# A nanobody against a tail assembly chaperone

The surface this nanobody covers is built from helices and loops of a tail assembly chaperone from Alphaproteobacteria. One helix presents hydrophobic side chains alongside a glutamate, then runs into an acidic loop bearing a phenylalanine. Arginine-bearing helices and a lysine-bearing loop complete the site.

The target sequence, which may be one domain of the protein: MTKEQVTQVATDEFDLTELDAADEDVMVVKRNDGTETGWKWTFAGPGHPKTIEQSNRLARERLRREKEQEQAQVNGKKWKAPDETPNEVLERNVRLVVERLLGWSPIKMNGQDHPFSPENAKALLTDRRKGTLLIQSLEFLGDDAAFTQRSENS

The starting nanobody: QVQLQESGGGLVQAGGSLRLSCAASGNIFKLYIMGWYRQAPGKERELVASIKSLGDTKYADSVKGRFTISRDNAKNTVYLQMNSLKPEDTAVYYCAARNVANLGRRRSDGDAADYWGQGTQVTVSS

Modelled complex:
Amino acid sequence: MTKEQVTQVATDEFDLTELDAADEDVMVVKRNDGTETGWKWTFAGPGHPKTIEQSNRLARERLRREKEQEQAQVNGKKWKAPDETPNEVLERNVRLVVERLLGWSPIKMNGQDHPFSPENAKALLTDRRKGTLLIQSLEFLGDDAAFTQRSENS
Amino acid sequence: QVQLQESGGGLVQAGGSLRLSCAASGNIFKLYIMGWYRQAPGKERELVASIKSLGDTKYADSVKGRFTISRDNAKNTVYLQMNSLKPEDTAVYYCAARNVANLGRRRSDGDAADYWGQGTQVTVSS
Repeated sequence: MTKEQVTQVATDEFDLTELDAADEDVMVVKRNDGTETGWKWTFAGPGHPKTIEQSNRLARERLRREKEQEQAQVNGKKWKAPDETPNEVLERNVRLVVERLLGWSPIKMNGQDHPFSPENAKALLTDRRKGTLLIQSLEFLGDDAAFTQRSENS
Repeated sequence: QVQLQESGGGLVQAGGSLRLSCAASGNIFKLYIMGWYRQAPGKERELVASIKSLGDTKYADSVKGRFTISRDNAKNTVYLQMNSLKPEDTAVYYCAARNVANLGRRRSDGDAADYWGQGTQVTVSS
């Protein structure tokens, strides 16, 4: 252990739950012109149970598609990914965001408090008149991963 | 399908400037996160700069303060202004695009971006 690590352990204030991955990331919502609104959305970070659950679901879906592709090749057929309608793409992307969305700071809609709930979030993210909410949420959750080198396979 | 075409590369003396452009086909350019990558001989391709749909930018530490990425959604074009160029900036520069609607879906080839340009050579002489 380094001297810094020994110092941290020796403070008598170490609690084993400090090792827990209660990881959260905060997004500041932006207007269409890119300026910040002050409205904050809290997302589950990489170590959060909701993020792990989402990752596991996506991995299972990927494996199922890989099995379908293998079965088509064995049968001498070309594998074709399922077509999605625009609404199906929307619903899939809204689900990705809502699954990791833990809450938002106080906000009003039509002069009334608009508290966080998964249903209120789904409604806002599905509303095409507020399309920038979904786009910036997807960009936030995919931050830099879309343009960083994936591990050694590219 | 989106096609990306880079331009503006070339030979320049150290301390000089170049402006790269990347023209994208398609009517939905603003739905893409745009980026510039570079690859020097014998090195891995690295992110140089990226820009999100609402204008947020990110830069590699090696270029911060010297390079500026920008986008013009009306022209479907992304730019990389490269100032104070150094010999170590010599590389092939690639434009890249990632459709945000594909976030969360694993691509079969594991790409960091959905589309890549052919690349443009930048050579900085000492």

Residues are numbered sequentially along each chain, with no antibody numbering scheme. All structures and binding effects here are computed, not measured. Each round mutates the parent, meaning the best design so far, and is compared with it.

Initially, the nanobody gathers framework and CDR side chains around the target's Phe147. CDR2 pairs charges with the target's Lys30 and Asp143, while CDR3 extends toward its Arg92 and Asn93.

## The acidic loop and the Val89 helix

Round 1, G35R/A113I, is predicted to be neutral. In CDR1, the binder's Gly35 only grazes the target's Phe147, whereas arginine forms a salt bridge with the target's Asp143. In CDR3, Ile113 gains a faint contact with the target's Ser154. The binder's Lys52 already pairs with Asp143, so another positive partner may add little. The parent stays.

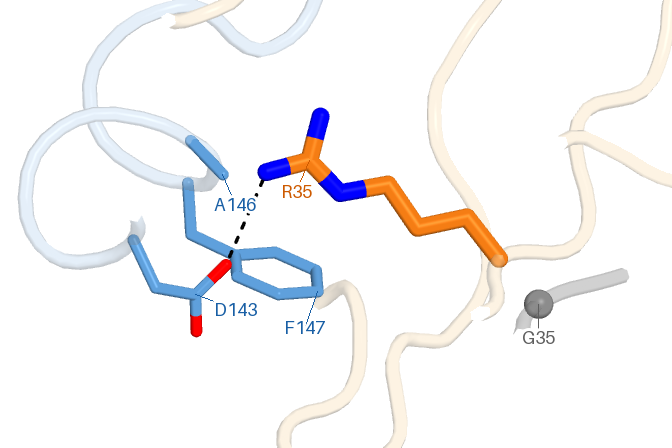
G35R near the target's Asp143, Ala146 and Phe147, with the old side chain gray, the new one orange and target residues blue. In every panel, a dashed line is a polar contact in that particular model; the discussion ignores those that don't recur across predictions.

With A101L/G110D in round 2, the nanobody is predicted to bind far better. Leucine at CDR3 position 101 keeps alanine's backbone hydrogen bond to the target's Asn93 and also reaches its Val89, a natural hydrophobic partner. The pose shifts, bringing the binder's Val100 against the target's Ile135. Position 110 has no steady contact before or after, though this round alone cannot divide the credit. Both mutations are carried forward.

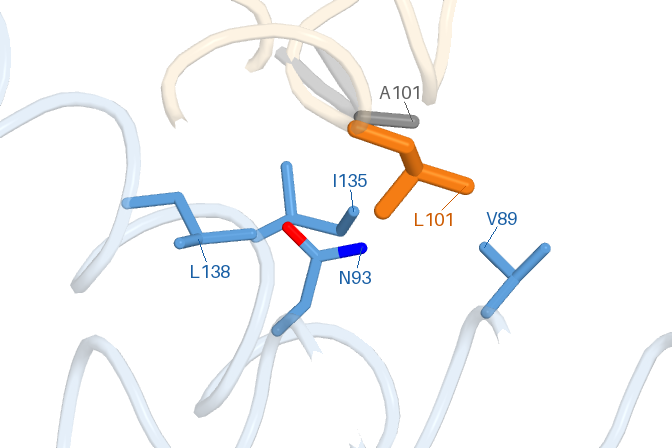
A101L beside the target's Val89, Asn93, Ile135 and Leu138.

## CDR2 between Lys30 and Glu139

Round 3 tries L54S, and predicted affinity decreases. The binder's Leu54 rests against the target's Lys30, Asn32 and Gln136, while serine merely brushes its Lys30, Gly34 and Glu139. Even polar residues offer carbon surfaces to lean on, and serine is probably too short to use them. Leucine is retained.

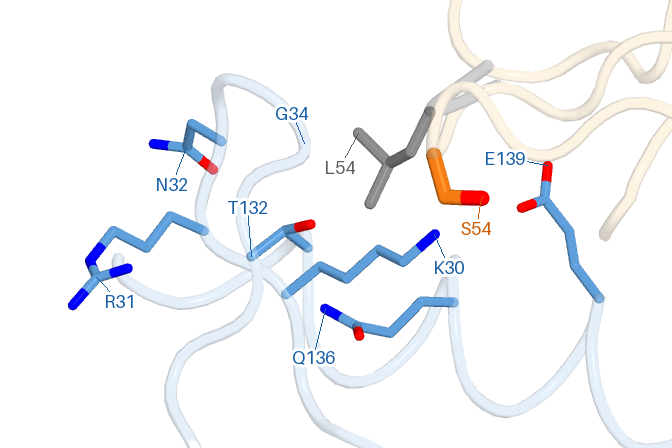
L54S among the target's Lys30, Asn32, Gly34, Gln136 and Glu139.

Next door, S53R leaves predicted affinity about the same in round 4. The binder's Ser53 hydrogen bonds to the target's Glu139 through both backbone and side chain. Arginine keeps the backbone bond, adds one to the target's Thr132 and lies against its Ile135. However, the binder's Leu54 loses the target's Gln136, and its Val100 loses Ile135. Gains and losses seem to cancel, and the parent is unchanged.

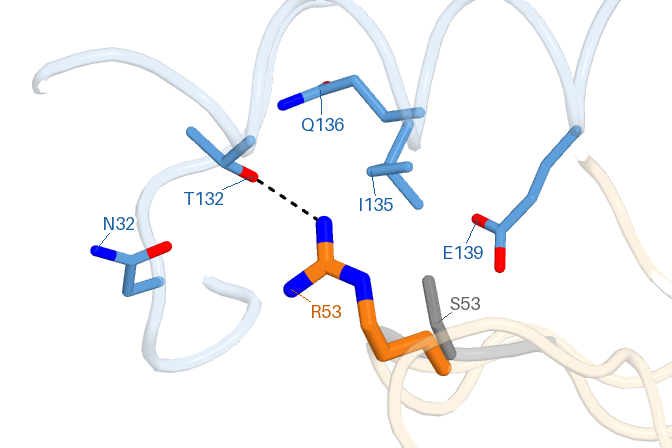
S53R with the target's Thr132, Ile135, Gln136 and Glu139.

## CDR3 across the helices

Round 5 makes the reversion L101A, which is predicted to bind far worse. Alanine gives up the target's Val89 and, in the shifted pose, only skims its Arg92 and Asn93. Because the binder's Asp110 is still present, this isolates Leu101 and suggests that it supplied the gain in round 2. Leucine stays.

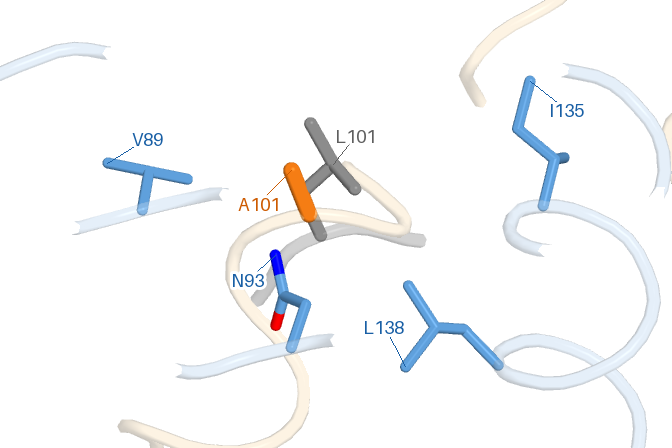
L101A near the target's Val89, Asn93, Ile135 and Leu138.

D109G, in round 6, is predicted to be beneficial. Neither aspartate nor glycine at this CDR3 position touches the target steadily, so contacts do not explain the result. Removing a charge or freeing the backbone might help the loop settle. This design becomes the parent.

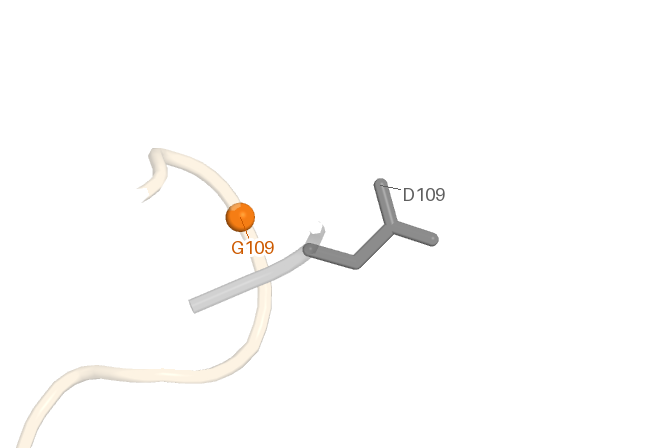
D109G, with the old binder laid onto the new pose and no target residue close enough to draw.

In round 7, V100N sharply decreases predicted affinity. The binder's Val100 sits against the target's Ile135, Leu138 and Glu139, but asparagine holds only Leu138. The binder's Leu101 also comes away from the target's Val89. A polar amide appears poorly suited to this largely hydrophobic patch, and valine is kept.

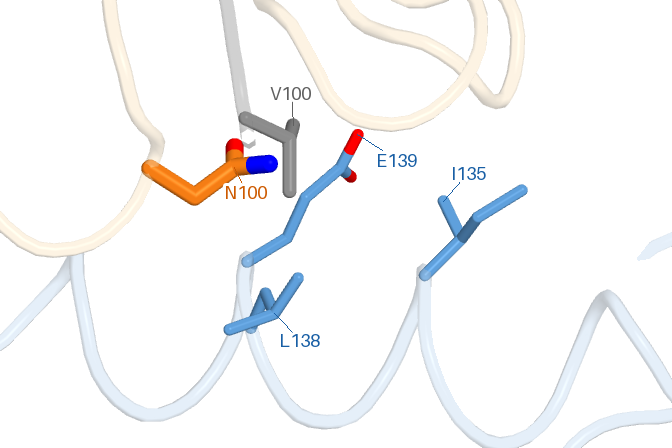
V100N facing the target's Ile135, Leu138 and Glu139.

Round 8 combines K52R/L103W/R105H and is predicted to bind worse. At binder position 52, arginine preserves lysine's contacts with the target's Glu139 and Asp143. Trp103 turns leucine's light touch into packing against the target's Leu58, Leu96, Leu138 and Gly142. His105 trades a salt bridge to the target's Glu84 for hydrogen bonds to its Arg65 and Arg92. The richer contacts do not account for the decline, and no single mutation can be blamed. All three are dropped.

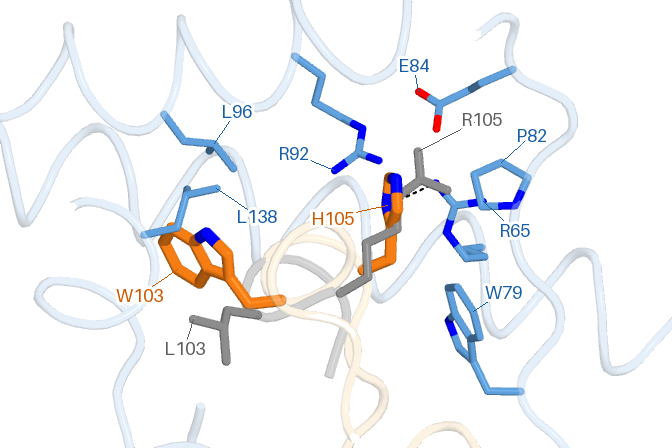
R105H and L103W with the target's Arg65, Glu84, Arg92, Leu96 and Leu138.

Predicted affinity holds steady with L103I/A112K in round 9. The binder's Ile103 sits more firmly than leucine on the target's Leu138 and Gly142, while Lys112 loses alanine's marginal contact with the target's Ala146. Exchanging similar aliphatic side chains seems tolerable at 103, but the parent remains.

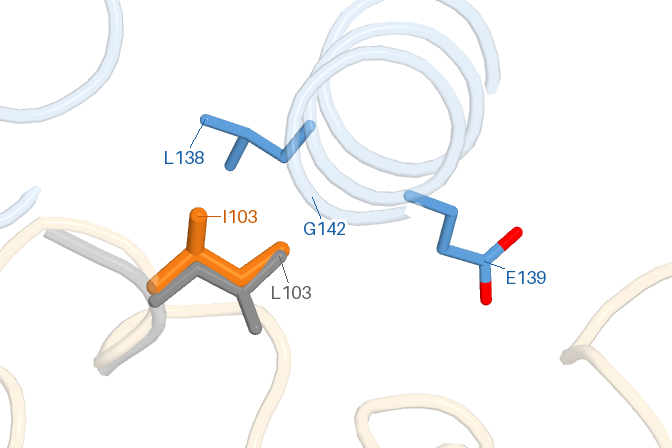
L103I against the target's Leu138, Glu139 and Gly142.

Round 10 brings R105L/R107P/S108P, and predicted affinity increases. The binder's Arg105 has a salt bridge to the target's Glu84, but lies close to its like-charged Arg65 and Arg92. Leucine gives up the bridge and still leans on Arg92. Positions 107 and 108 previously made no steady contact; now Pro107 rests on the target's Arg62 and Pro108 grazes it. Reduced repulsion and a stiffer loop are both plausible causes. All three mutations enter the parent.

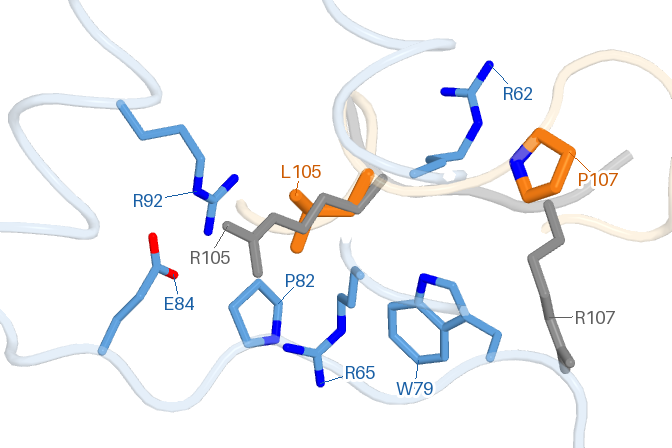
R105L and R107P near the target's Arg62, Arg65, Glu84 and Arg92.

G55I/L105F, in round 11, is predicted to be strongly deleterious. CDR2 position 55 makes no steady contact with either residue, and Phe105 meets the target's Arg92 just as leucine does, so contacts offer no explanation. Isoleucine may strain a turn that suits glycine, or the ring may fit awkwardly. Neither is kept.

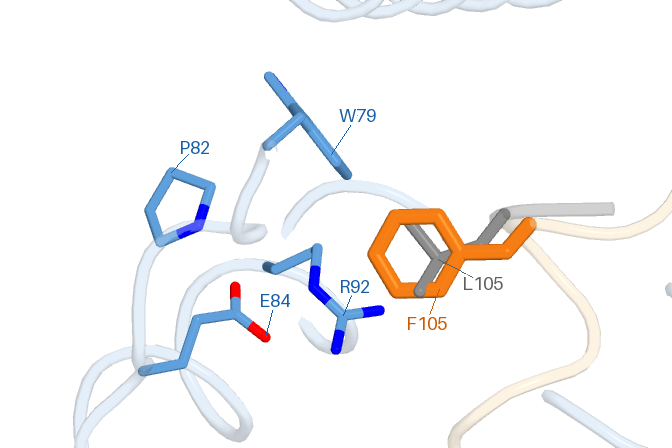
L105F beside the target's Trp79, Pro82, Glu84 and Arg92.

Round 12 tests P107K, which is predicted to be neutral. Like proline, lysine lies against the target's Arg62, and the pose shifts to bring the binder's Ile33 and Arg98 onto the target's Phe147. Neither proline's rigidity nor the absence of a positive charge seems essential here. The parent keeps Pro107.

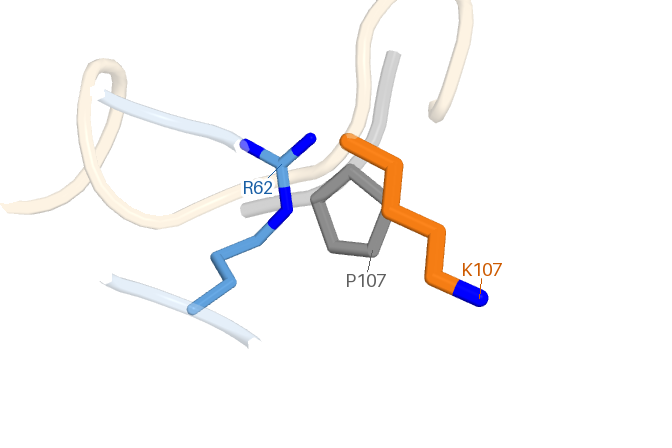
P107K next to the target's Arg62.

## Glu139, Lys30 and Ile135

The S53Y/R106D variant of round 13 is predicted to bind far worse. The binder's Tyr53 loses both of serine's hydrogen bonds to the target's Glu139, including the backbone bond that arginine preserved. Asp106 likewise loses Arg106's backbone bond to the target's Arg62, and framework Leu47 leaves the target's Phe147. Either mutation could be unseating its loop, and both are discarded.

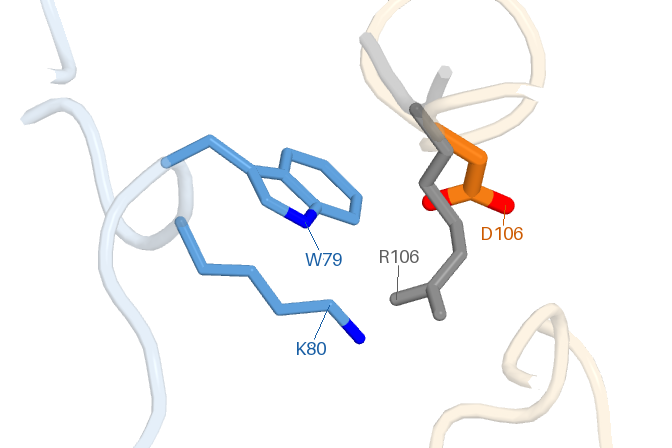
R106D near the target's Trp79 and Lys80.

Round 14 changes CDR2 with D56Y/T57H/K58Q, and predicted affinity decreases. Tyr56 replaces the binder's salt bridge to the target's Lys30 with a hydrogen bond and packing. Gln58 loses lysine's salt bridge to the target's Asp143 and its contact with Phe147, which the binder's Leu47 also leaves. His57, where threonine had no steady partner, only brushes the target's Asn153 and Ser154. The lost charge pairs are a likely cost, and the parent stands.

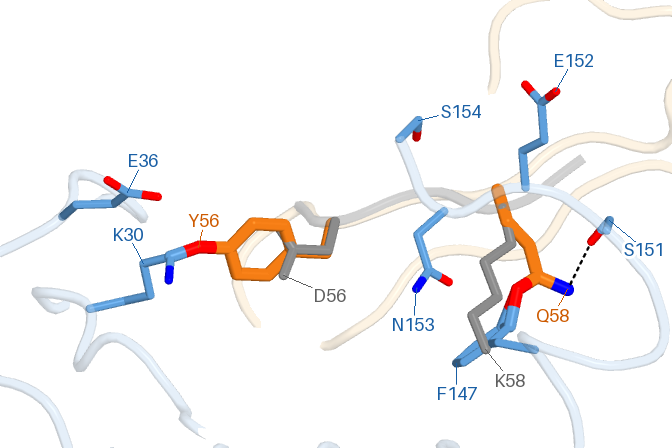
K58Q and D56Y with the target's Lys30, Phe147, Asn153 and Ser154.

V100W/L105F, in round 15, is predicted to bind far worse. The complex cannot be modelled with confidence, so no new contacts can be read. Tryptophan may be too large for valine's place on the target's Ile135, Leu138 and Glu139. Yet the binder's Phe105 also appeared in round 11 and could contribute to both declines. The pair is dropped.

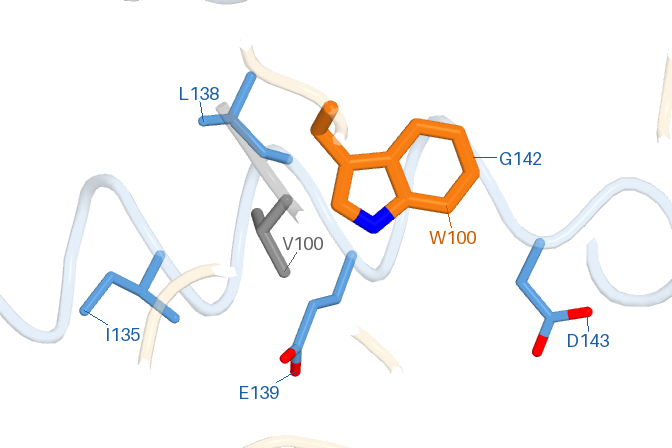
V100W with the target's Ile135, Leu138, Glu139, Gly142 and Asp143.

In round 16, the CDR1 pair K30I/L31T is predicted to be beneficial. The binder's Ile30 grazes the target's Ile135 as lysine did, and Thr31 rests on it as leucine did. As the pose shifts, the binder's Leu103 settles on the target's Gly142 and its Val100 leaves Ile135. The benefit may come from this repositioning, since the local contacts hardly change. This becomes the parent.

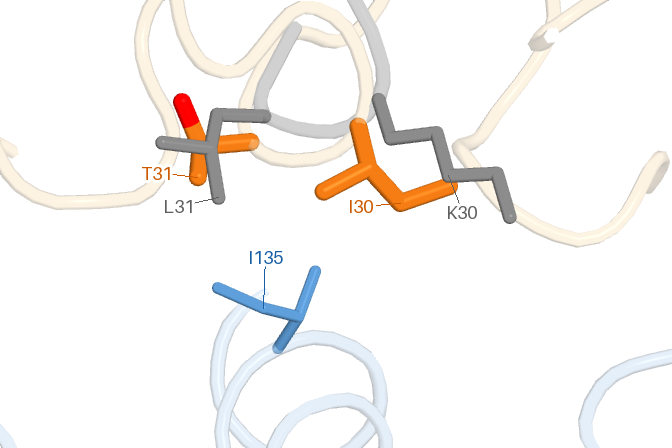
L31T and K30I beside the target's Ile135.

## The Leu58 and Leu96 patch

Round 17 introduces G104F, with essentially no change in predicted affinity. The binder's Gly104 makes only glancing contacts, whereas phenylalanine nestles against the target's Leu58, Leu96, Leu138, Leu141 and Gly142. The binder's Asn102 gains a hydrogen bond to the target's Arg92 and its Val100 regains Ile135, but its Leu103 loses Gly142. The chemistry looks well matched, though rearranging the loop may offset it. Glycine stays.

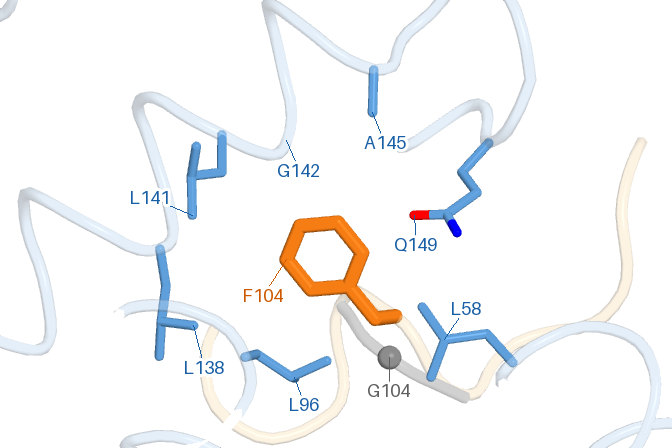
G104F among the target's Leu58, Leu96, Leu138, Leu141 and Gly142.

With G104E/D111Y in round 18, the nanobody is predicted to bind worse. The binder's Glu104 lies against the target's Leu58 and Leu96 and makes a backbone hydrogen bond to its Arg62. Tyr111 removes aspartate's like-charge approach to the target's Asp144 but finds no steady partner. The binder's Leu103 and Pro107 lose their hold on the target's Gly142 and Arg62, respectively. Placing a carboxylate among leucines may be costly, though it is not tested alone. Neither mutation is kept.

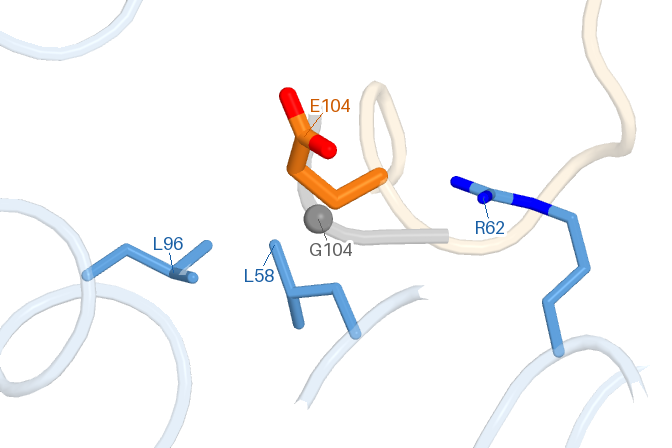
G104E near the target's Leu58, Arg62 and Leu96.

## What this surface asks of a binder

The best design comes from round 16 and carries K30I/L31T/A101L/R105L/R107P/S108P/D109G/G110D. It is predicted to bind far better than the starting nanobody, with a confidently modelled interface.

Its sequence: QVQLQESGGGLVQAGGSLRLSCAASGNIFITYIMGWYRQAPGKERELVASIKSLGDTKYADSVKGRFTISRDNAKNTVYLQMNSLKPEDTAVYYCAARNVLNLGLRPPGDDAADYWGQGTQVTVSS

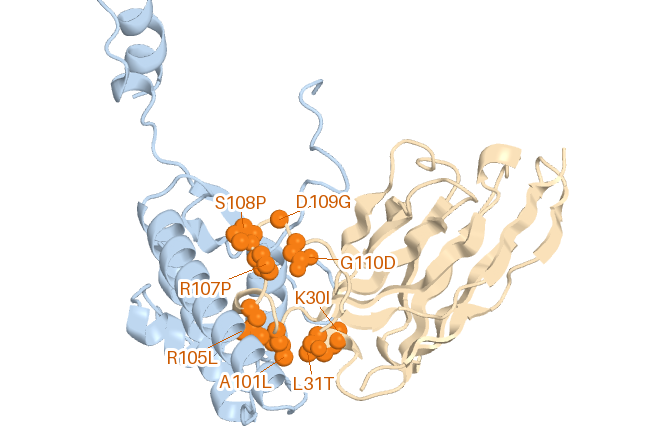
The whole final complex, target pale blue and binder pale orange, with side chains that differ from the start as orange spheres.

The predictions most clearly favor aliphatic side chains in CDR3: Val100 on the target's Leu138 and Glu139, and Leu101 reaching its Val89. Leucine or isoleucine suits binder position 103. The best design also places Leu105 against the target's Arg92 and has glycine at 109, while 107 accepts proline or lysine.

In CDR2, the predictions favor Leu54's bulk, a residue at 53 that preserves the backbone bond to the target's Glu139, and complementary charges: Asp56 for the target's Lys30, and Lys52 and Lys58 for its Asp143. The binder's Leu47 and Ser50 cover the target's Phe147, and its Thr31 covers Ile135.

The clearest binder changes to avoid are shrinking 54 or 101 and putting a polar amide at 100. Aromatics at 100 or 105 and glutamate at 104 are suspect, although they appear only in combinations. Extra contacts alone are a poor guide, since even a phenylalanine that fills the target's leucine patch brings no predicted gain.